Q: Which surface of the target does the binder cover?

A: The target is an antibiotic biosynthesis monooxygenase from Sphingomonas. The binder, a nanobody, covers a helical face and the strand and loop residues beside it. All structures and binding effects here are predicted by computation, not measured in a laboratory.

Q: Here is the target sequence: MDGARFLRIGGRFMPRHRGGQVMLIVTGAVIAAPDTVDTIVAEAARHVAQSRTERGCIAHAWHRDPDDPLRIVFLERWTDMAALRTHFAHPGSARFMTTMRGHAQAIEPIEIFEAMPVAP

And the starting nanobody: QVQLQESGGGLVQAGGSLRLSCAASGGTAVIFHMAWFRQAPGKAREFAAGISVFSGSTDYEDSVKGRFTISRDNAKNTMYLQMNSLKPEDTAVYYCAADTGGRGTVGRKPSDYDYWGKGTQVTVSS

Predicted complex (target, then binder):
């Protein structure tokens, strides 16, 4: 059996290279208010720290947008969709989302991209 | 933009059953929760049932609990509402709603959802 010669990317099947694997990139952001930004940042830090302990989390980070100090940006990398689905179902993720809903002026939609590392 | 398409409404006698479907398509935003709302003539749009896409947790308005079952087929990106033991009081336009902004749990208010279908009529006759 050829096994894992093909991967599904964006609804298409693609050849799987030896030593290369598809990963997932997740983006998101929340817009704080001046009186809620400290609460949002504290919860972002707790959520990121917990996420980094989860199986399949390659990276998870939060940053302030330098052009909008109330915009808190998230960038994540995950090994596969099963890991990411487990993360989205985690009680810690539910807590994070509840806090953002209660304190953010706006929440930008979360987006997931399939990606493959490339050599320069 | 996420697009939601309801189907499965119709006319049924009291005691009967219907199954509503809501297919989600379009857009790149992740859907975290989906729900059915209903609006009877002259009344506000009210929560009936909701489901968390990733955890599978469900929530039901008291008057439909035990009679309605919400479910989801992830492969088809489609939510279902199985409605059993229908009563004339269940007569309404049923709307599918989706939350892409993220919530901790299923929301019960229309303002908790950012995408809506056009609705499907359910009429329960005596």
């Amino acid at each position: 059996m050829d096994g894992a010669r093909f991967l599904r990317i964006g609804g298409r099947f693609m050849p799987r290279h030896r030593g290369g694997q598809v990963m997932l990139i997740v983006t998101g952001a929340v817009i704080a208010a001046p009186d809620t930004v400290d609460t949002i940042v504290a919860e972002a830090a707790r959520h990121v720290a917990q996420s980094r302990t989860e199986r399949g989390c390659i990276a998870h980070a939060w940053h302030r947008d330098p052009d909008d100090p109330l915009r808190i940006v998230f960038l994540e990398r995950w090994t596969d969709m099963a890991a990411l689905r487990t993360h989205f179902a985690h009680p810690g993720s539910a807590r994070f989302m509840t806090t953002m809903r209660g304190h953010a002026q706006a929440i930008e939609p979360i987006e997931i991209f399939e990606a493959m590392p490339v050599a320069p | 933009q996420v697009q939601l398409q309801e189907s499965g409404g119709g006319l049924v006698q009291a005691g009967g059953s219907l199954r509503l479907s809501c297919a989600a398509s379009g857009g790149t935003a992740v859907i975290f929760h989906m729900a059915w709302f209903r609006q009877a003539p002259g009344k506000a749009r009210e929560f009936a049932a909701g489901i968390s896409v990733f955890s599978g947790s469900t929530d039901y308005e008291d008057s439909v609990k035990g009679r309605f079952t919400i479910s989801r087929d992830n492969a088809k990106n489609t939510m279902y509402l199985q409605m059993n033991s229908l009563k004339p009081e269940d007569t309404a336009v049923y709307y599918c709603a989706a939350d892409t902004g993220g919530r901790g749990t299923v929301g019960r208010k229309p303002s908790d959802y950012d995408y809506w279908g056009k609705g499907t009529q359910v009429t329960v006759s005596s």

How are residues numbered?

A: Sequentially along each chain, not by an antibody scheme. Changes are always in the binder, and the residues they contact are the target's. Each mutant is made from, and compared with, the best design so far.

Q: What does p.Phe32Asp do? In CDR1, Phe32 rests against the target's Phe88, Met97 and Ile110.

A: It underperforms badly in silico, with no reliable placement on the target. Burying a charge among these hydrophobic residues is probably costly.

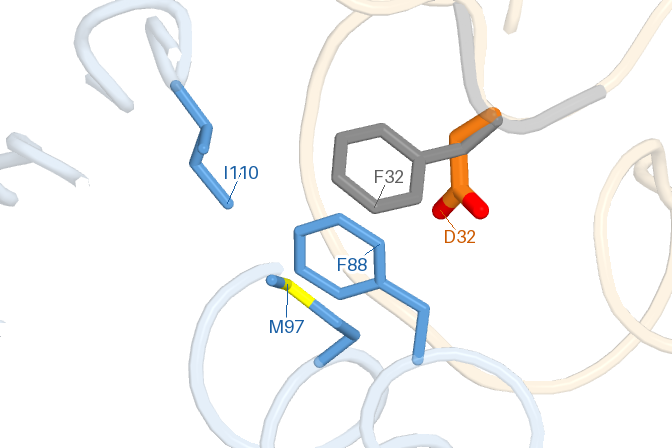
p.Phe32Asp overlaid on the earlier pose by target Phe88, Met97 and Ile110, with the old side chain gray, the new orange and the target blue. Throughout, dashed lines are the polar contacts of just the one model drawn; the discussion ignores those that don't recur across predictions.

Q: And p.Gly104Phe? This CDR3 glycine's backbone hydrogen-bonds to target Thr98.

A: That is inferior by the score. The ring meets Ala94 and binder Val30 gains Glu111, but the Thr98 bond goes, as does binder Phe54's contact with Ala89. The bulk may shift the binder.

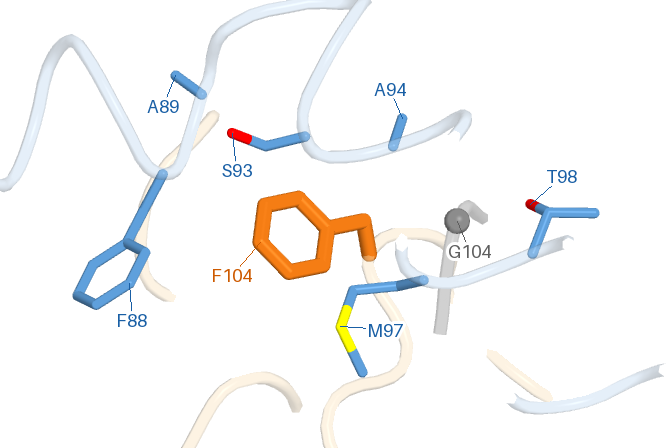
p.Gly104Phe near target Ala94, Met97 and Thr98.

Q: Consider p.Ala29Val with p.Val30Trp. Ala29 grazes target Pro109, Ile110 and Glu111. Val30 lies against Ile110 and Ile112, pairing backbones with Ile110.

A: The mutant is far inferior by the score, and its position is uncertain. Extra bulk could disrupt the backbone pairing, though neither change is isolated.

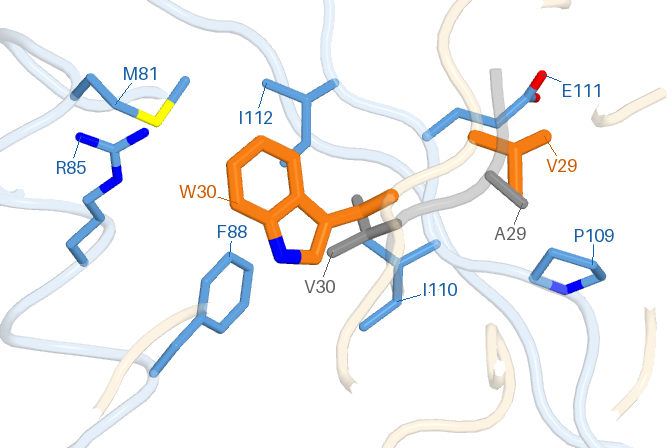
p.Ala29Val and p.Val30Trp beside target Pro109, Ile110 and Ile112.

Q: What about p.Thr28Lys with p.Asp99Trp? Thr28 touches and hydrogen-bonds to target Glu111, while Asp99 in CDR3 forms a salt bridge with target Arg101.

A: They underperform heavily in silico, leaving no dependable pose. Lysine could complement Glu111, but tryptophan cannot keep the salt bridge.

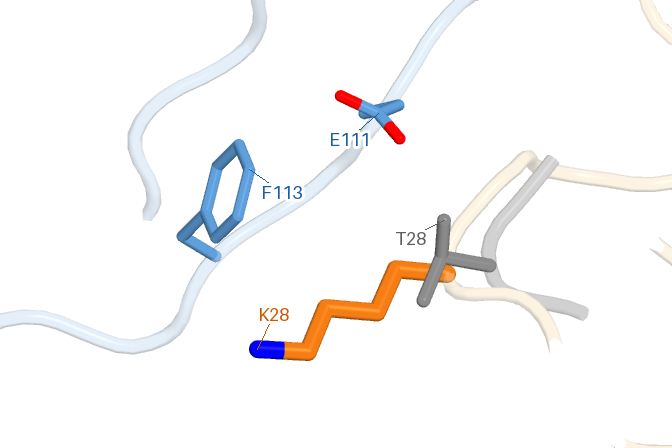
p.Thr28Lys near target Glu111 and Phe113.

Q: How about p.Thr28Asp with p.Phe32Trp, at the Glu111 hydrogen bond and the hydrophobic patch around target Phe88?

A: By the score this is far inferior, and the binder finds no settled position. Aspartate may repel Glu111; the tryptophan's own effect cannot be read from this pair.

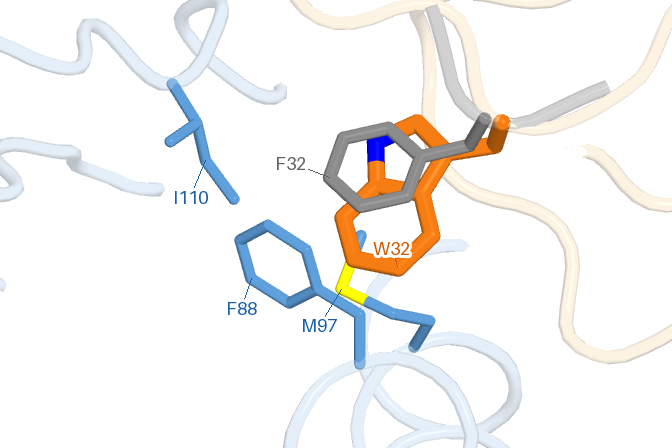
p.Phe32Trp by target Phe88, Met97 and Ile110.

Q: In CDR2, Phe54 leans on target Arg85, Phe88 and Ala89. What does p.Phe54Tyr do?

A: It underperforms in silico. The pose is uncertain, so contacts offer no explanation, but the added hydroxyl may lack room or a partner.

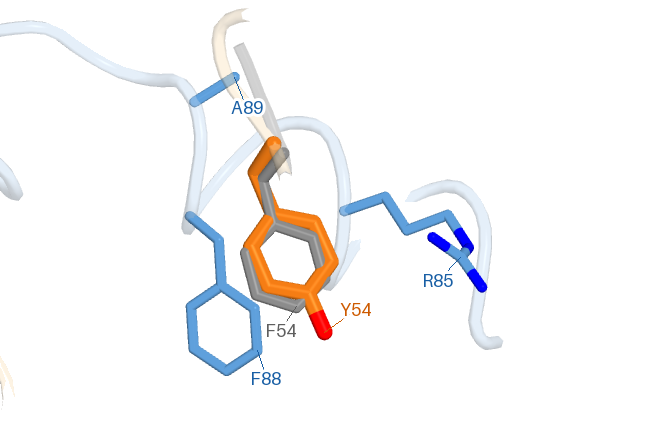
p.Phe54Tyr by target Arg85, Phe88 and Ala89.

Q: Take p.Asp99Gln with p.Gly104Arg, where the old residues bond to target Arg101 and Thr98, respectively.

A: The pair is much inferior by the score, without a trustworthy pose. Removing an acid and adding a base plausibly makes CDR3 less welcome near the positive Arg101.

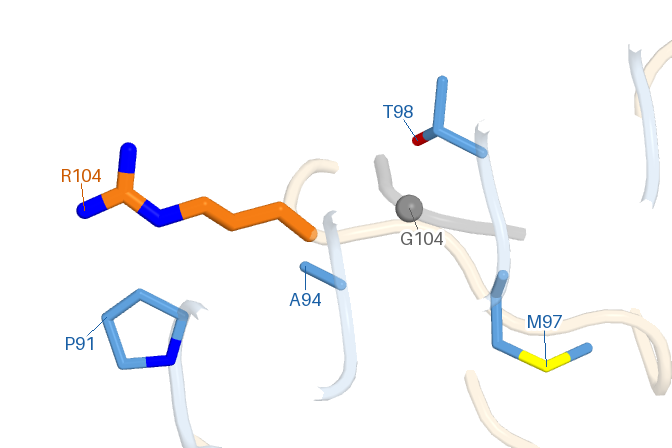
p.Gly104Arg near target Ala94, Met97 and Thr98.

Q: What of p.Val30Ile with p.Gly101Thr? Val30 adjoins target Ile110 and Ile112, and the binder's Gly101 just brushes target Arg101 and Ile107.

A: This mutant underperforms greatly in silico and cannot be placed reliably. Position 30 may be a tight fit, or threonine's branching may strain CDR3.

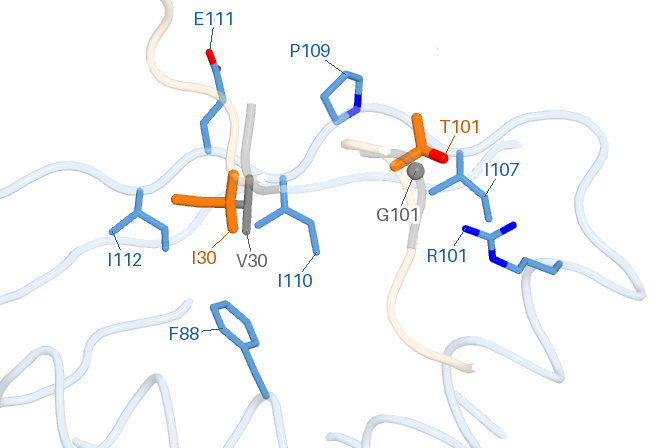
p.Val30Ile and p.Gly101Thr near target Ile107, Ile110 and Ile112.

Q: And p.Ala29Leu with p.Thr100His? Both old residues skim target Pro109 and Ile110, and Ala29 also skims Glu111.

A: The result is far inferior by the score. No convincing complex emerges, perhaps because those light contacts leave little spare room.

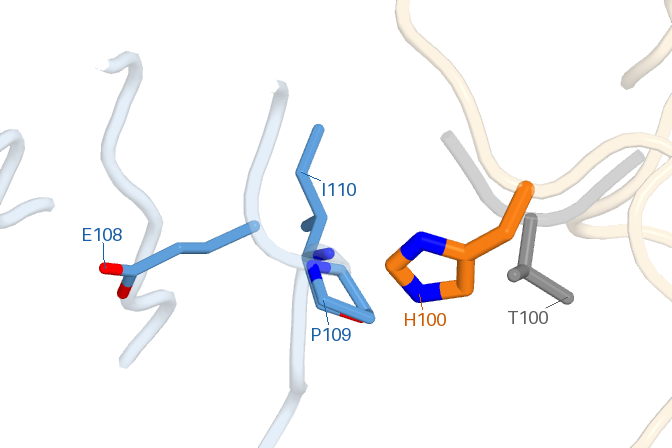
p.Thr100His overlaid on the earlier pose near target Glu108, Pro109 and Ile110.

Q: Suppose p.Ala29Tyr, p.Val30Ser and p.Gly101Asn come together, at the positions along target Pro109 to Ile112 and near Ile107.

A: In silico they underperform by a wide margin, and the pose is unresolved. Serine offers the isoleucines less hydrophobic surface, though any of the three could be responsible.

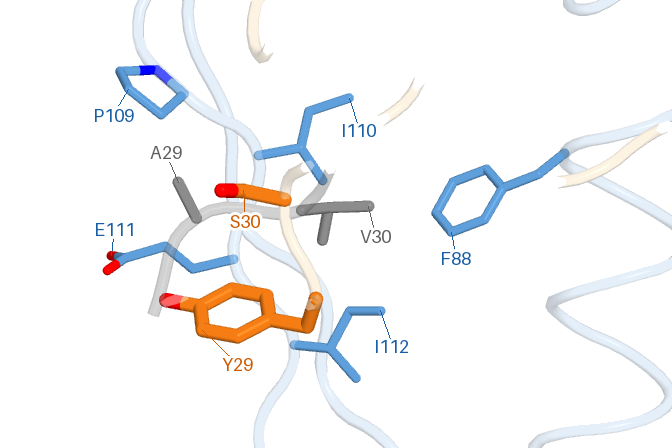
p.Ala29Tyr and p.Val30Ser overlaid on the earlier pose by target Pro109, Ile110 and Ile112.

Q: The binder's Arg103, in CDR3, lies against target Arg101, their positive charges close together. What does p.Arg103Leu do?

A: It outperforms in silico and becomes the best design so far. Leucine still contacts Arg101, so it probably preserves the packing while removing the repulsion.

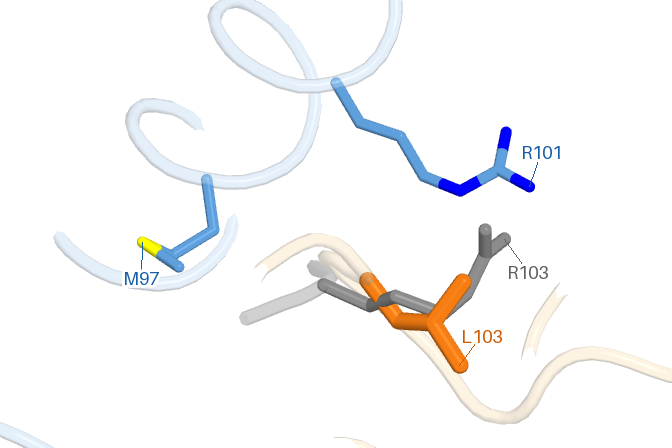
p.Arg103Leu near target Met97 and Arg101.

Q: What about p.Phe32Trp with p.Ser52Tyr? Phe32 now touches target Phe88 and Ile110, while Ser52 in CDR2 has no lasting contact.

A: The mutant is superior by the score, and both changes carry forward. Trp32 also reaches Met97, and Tyr52 hydrogen-bonds to Phe88's backbone. Binder Asp99 and Gly102 regain bonds to target Arg101, while Leu103 moves from Arg101 to Ala104. The larger rings may fill the interface better, though the credit cannot be divided. Tryptophan's acceptance here casts suspicion on p.Thr28Asp in the earlier pair.

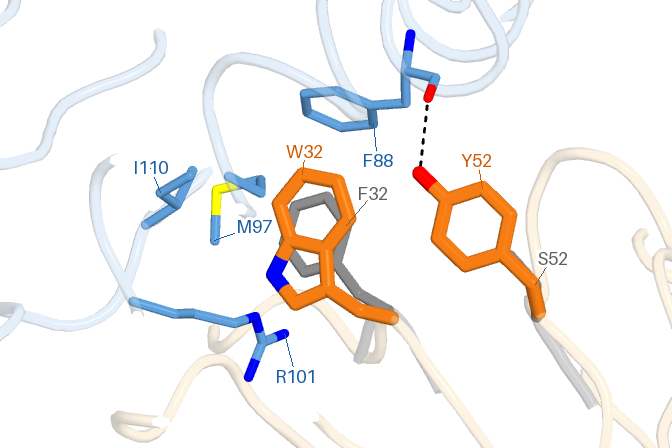
p.Phe32Trp and p.Ser52Tyr by target Phe88, Met97 and Ile110.

Q: Consider p.Val30Ser with p.Asp99Glu. Val30 now contacts target Phe88 as well as Ile110 and Ile112, and Asp99 pairs with Arg101.

A: They underperform severely in silico, with no credible placement. Serine likely weakens the packing, and glutamate, though still acidic, may be too long.

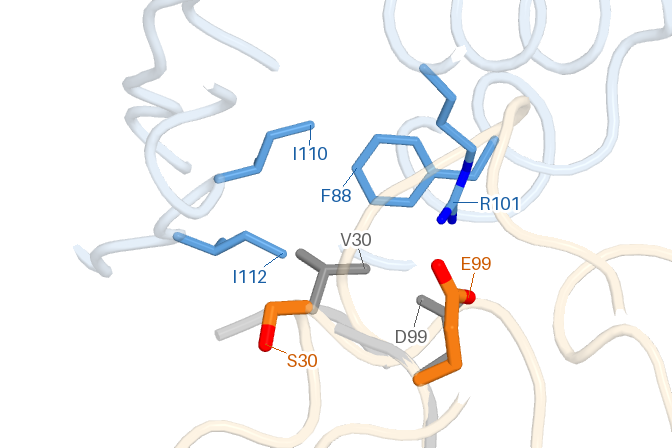
p.Val30Ser and p.Asp99Glu overlaid on the earlier pose by target Phe88, Arg101, Ile110 and Ile112.

Q: How do p.Thr28Lys, p.Phe54Ile and p.Gly101Ile fare? Thr28 bonds to target Glu111, Phe54 covers Arg85, Phe88 and Ala89, and Gly101 grazes Met97, Arg101 and Ile107.

A: They are far inferior by the score, and the pose is doubtful. Losing the threonine's bond or the flat ring could matter, as could branching at binder position 101.

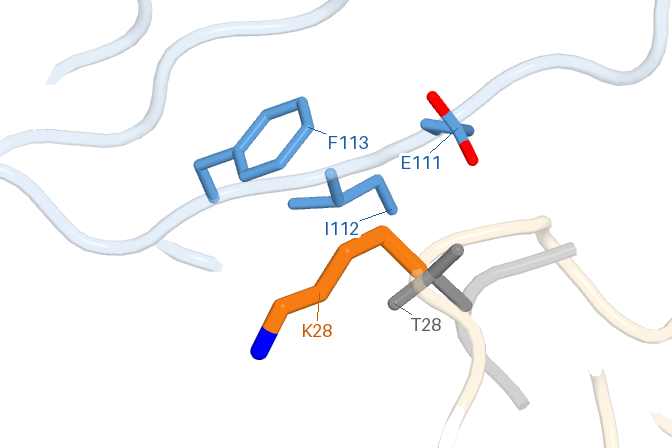
p.Thr28Lys near target Glu111, Ile112 and Phe113.

Q: And p.Tyr52Phe, p.Gly101Phe and p.Gly104Leu? Tyr52 bonds to target Phe88, Gly101 lies lightly by Ile107, and Gly104 now pairs backbones with Arg101.

A: Together they underperform sharply in silico. Phe101 meets target Pro109, Leu104 keeps a backbone bond to Arg101, and binder Asn74 gains one to Arg85. However, Phe52 has no steady contact, Phe54 loses Ala89, Leu103 loses Ala104, and Asp99's salt bridge breaks. A bulkier CDR3 may be displacing established contacts.

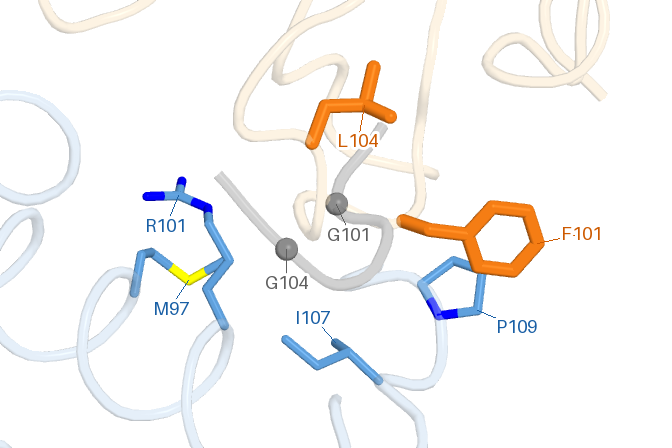
p.Gly101Phe and p.Gly104Leu near target Arg101, Ile107 and Pro109.

Q: Asp114 in CDR3 makes no consistent contact with the target. What does p.Asp114Asn do?

A: The score rates it inferior. Asn114 also stays clear of the target, yet binder Gly102 loses its bond to Arg101, and Leu103 trades Ala104 and Gln105 for Arg101. The effect is presumably indirect, through the loop's shape.

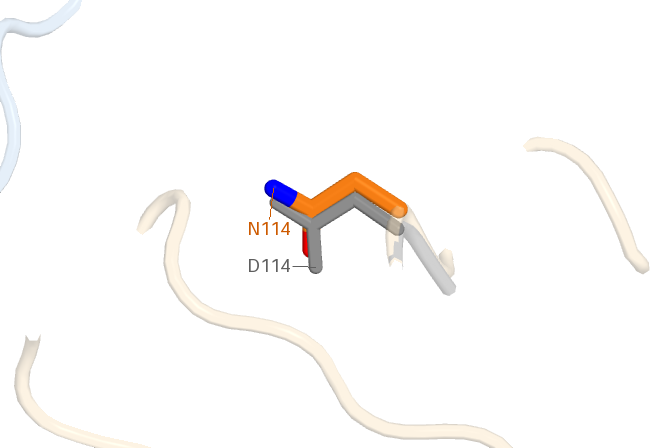
p.Asp114Asn, with no target residue close enough to draw.

Q: What about p.Ser55Thr, p.Gly101Leu and p.Asp114Asn together? Ser55 in CDR2 grazes target Ala89, Gly101 brushes Met97, Arg101 and Ile107, and Asp114 lacks a steady partner.

A: This mutant outperforms by a wide margin in silico and becomes the best design so far. Thr55 settles against Ala89, and Leu101 against Ile107 and Pro109; Asn114 remains without a partner. Binder Asp112 gains a backbone hydrogen bond with target Arg101. Leu103 leaves Ala104 and Gln105 for Arg101, and Tyr52 loses its bond. Since p.Asp114Asn alone was inferior, the new packing at 55 and 101 probably explains the gain.

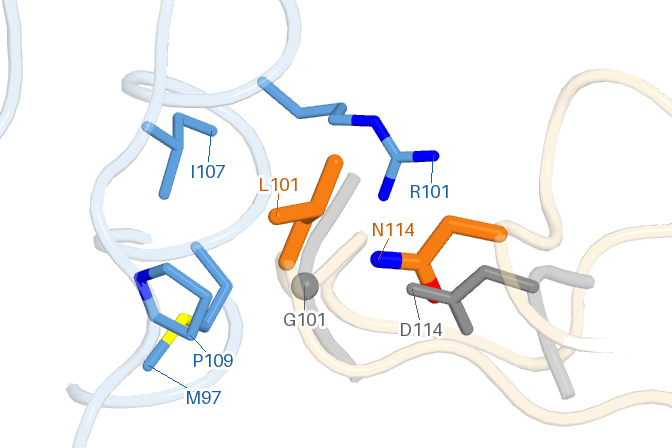
p.Gly101Leu and p.Asp114Asn, with target Arg101, Ile107 and Pro109.

Q: How about p.Val30Tyr with p.Asp112Gln? Val30 nestles among target Phe88, Ile110 and Ile112, and binder Asp112 has that bond with Arg101.

A: The pair is far inferior by the score, with no reliable pose. Tyrosine may overfill the valine's space, and glutamine removes negative charge near Arg101.

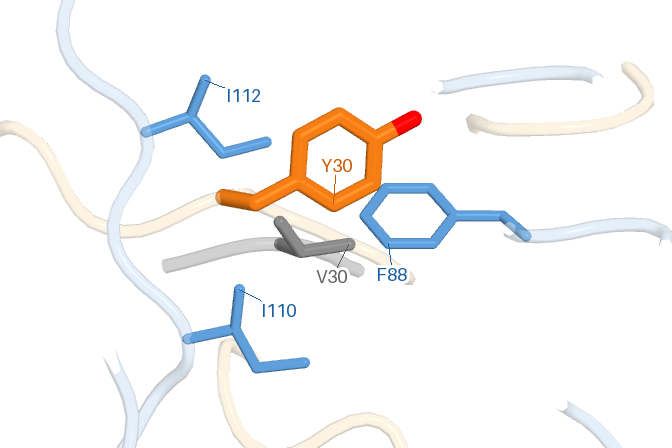
p.Val30Tyr by target Phe88, Ile110 and Ile112.

Q: Which design is best overall?

A: The one carrying p.Phe32Trp, p.Ser52Tyr, p.Ser55Thr, p.Gly101Leu, p.Arg103Leu and p.Asp114Asn. It far outperforms the start in silico, and its interface is predicted with confidence.

Its sequence is: QVQLQESGGGLVQAGGSLRLSCAASGGTAVIWHMAWFRQAPGKAREFAAGIYVFTGSTDYEDSVKGRFTISRDNAKNTMYLQMNSLKPEDTAVYYCAADTLGLGTVGRKPSDYNYWGKGTQVTVSS

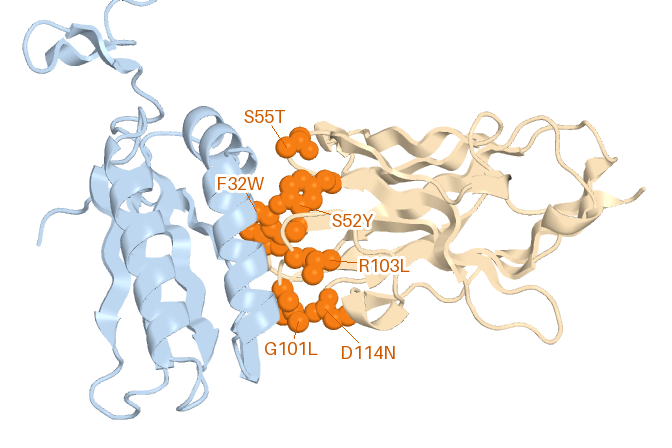
The final complex, with the target pale blue, the binder pale orange and the changed side chains as orange spheres.

Q: What does this target want from a binder?

A: The predictions favor hydrophobic cover around target Phe88, Met97 and Ile110, supplied by a compact Val30 that pairs backbones with Ile110 and by large rings at binder positions 32 and 54. At the edges, they favor Thr28 bonding to target Glu111, a small Ala29 by Pro109, Thr55 on Ala89, and Leu101 on Ile107 and Pro109. Target Arg101 is best met by Asp99's salt bridge, hydrogen bonds with Gly102 and Asp112, and an uncharged Leu103, whose backbone also bonds to Thr98.

They disfavor a charge at binder position 32, a positive charge at 103, a hydroxyl on the ring at 54 and bulk at 104. Every replacement at 28, 29, 30 or 99 also fares poorly, but always alongside other changes, so the case for keeping those residues is less certain.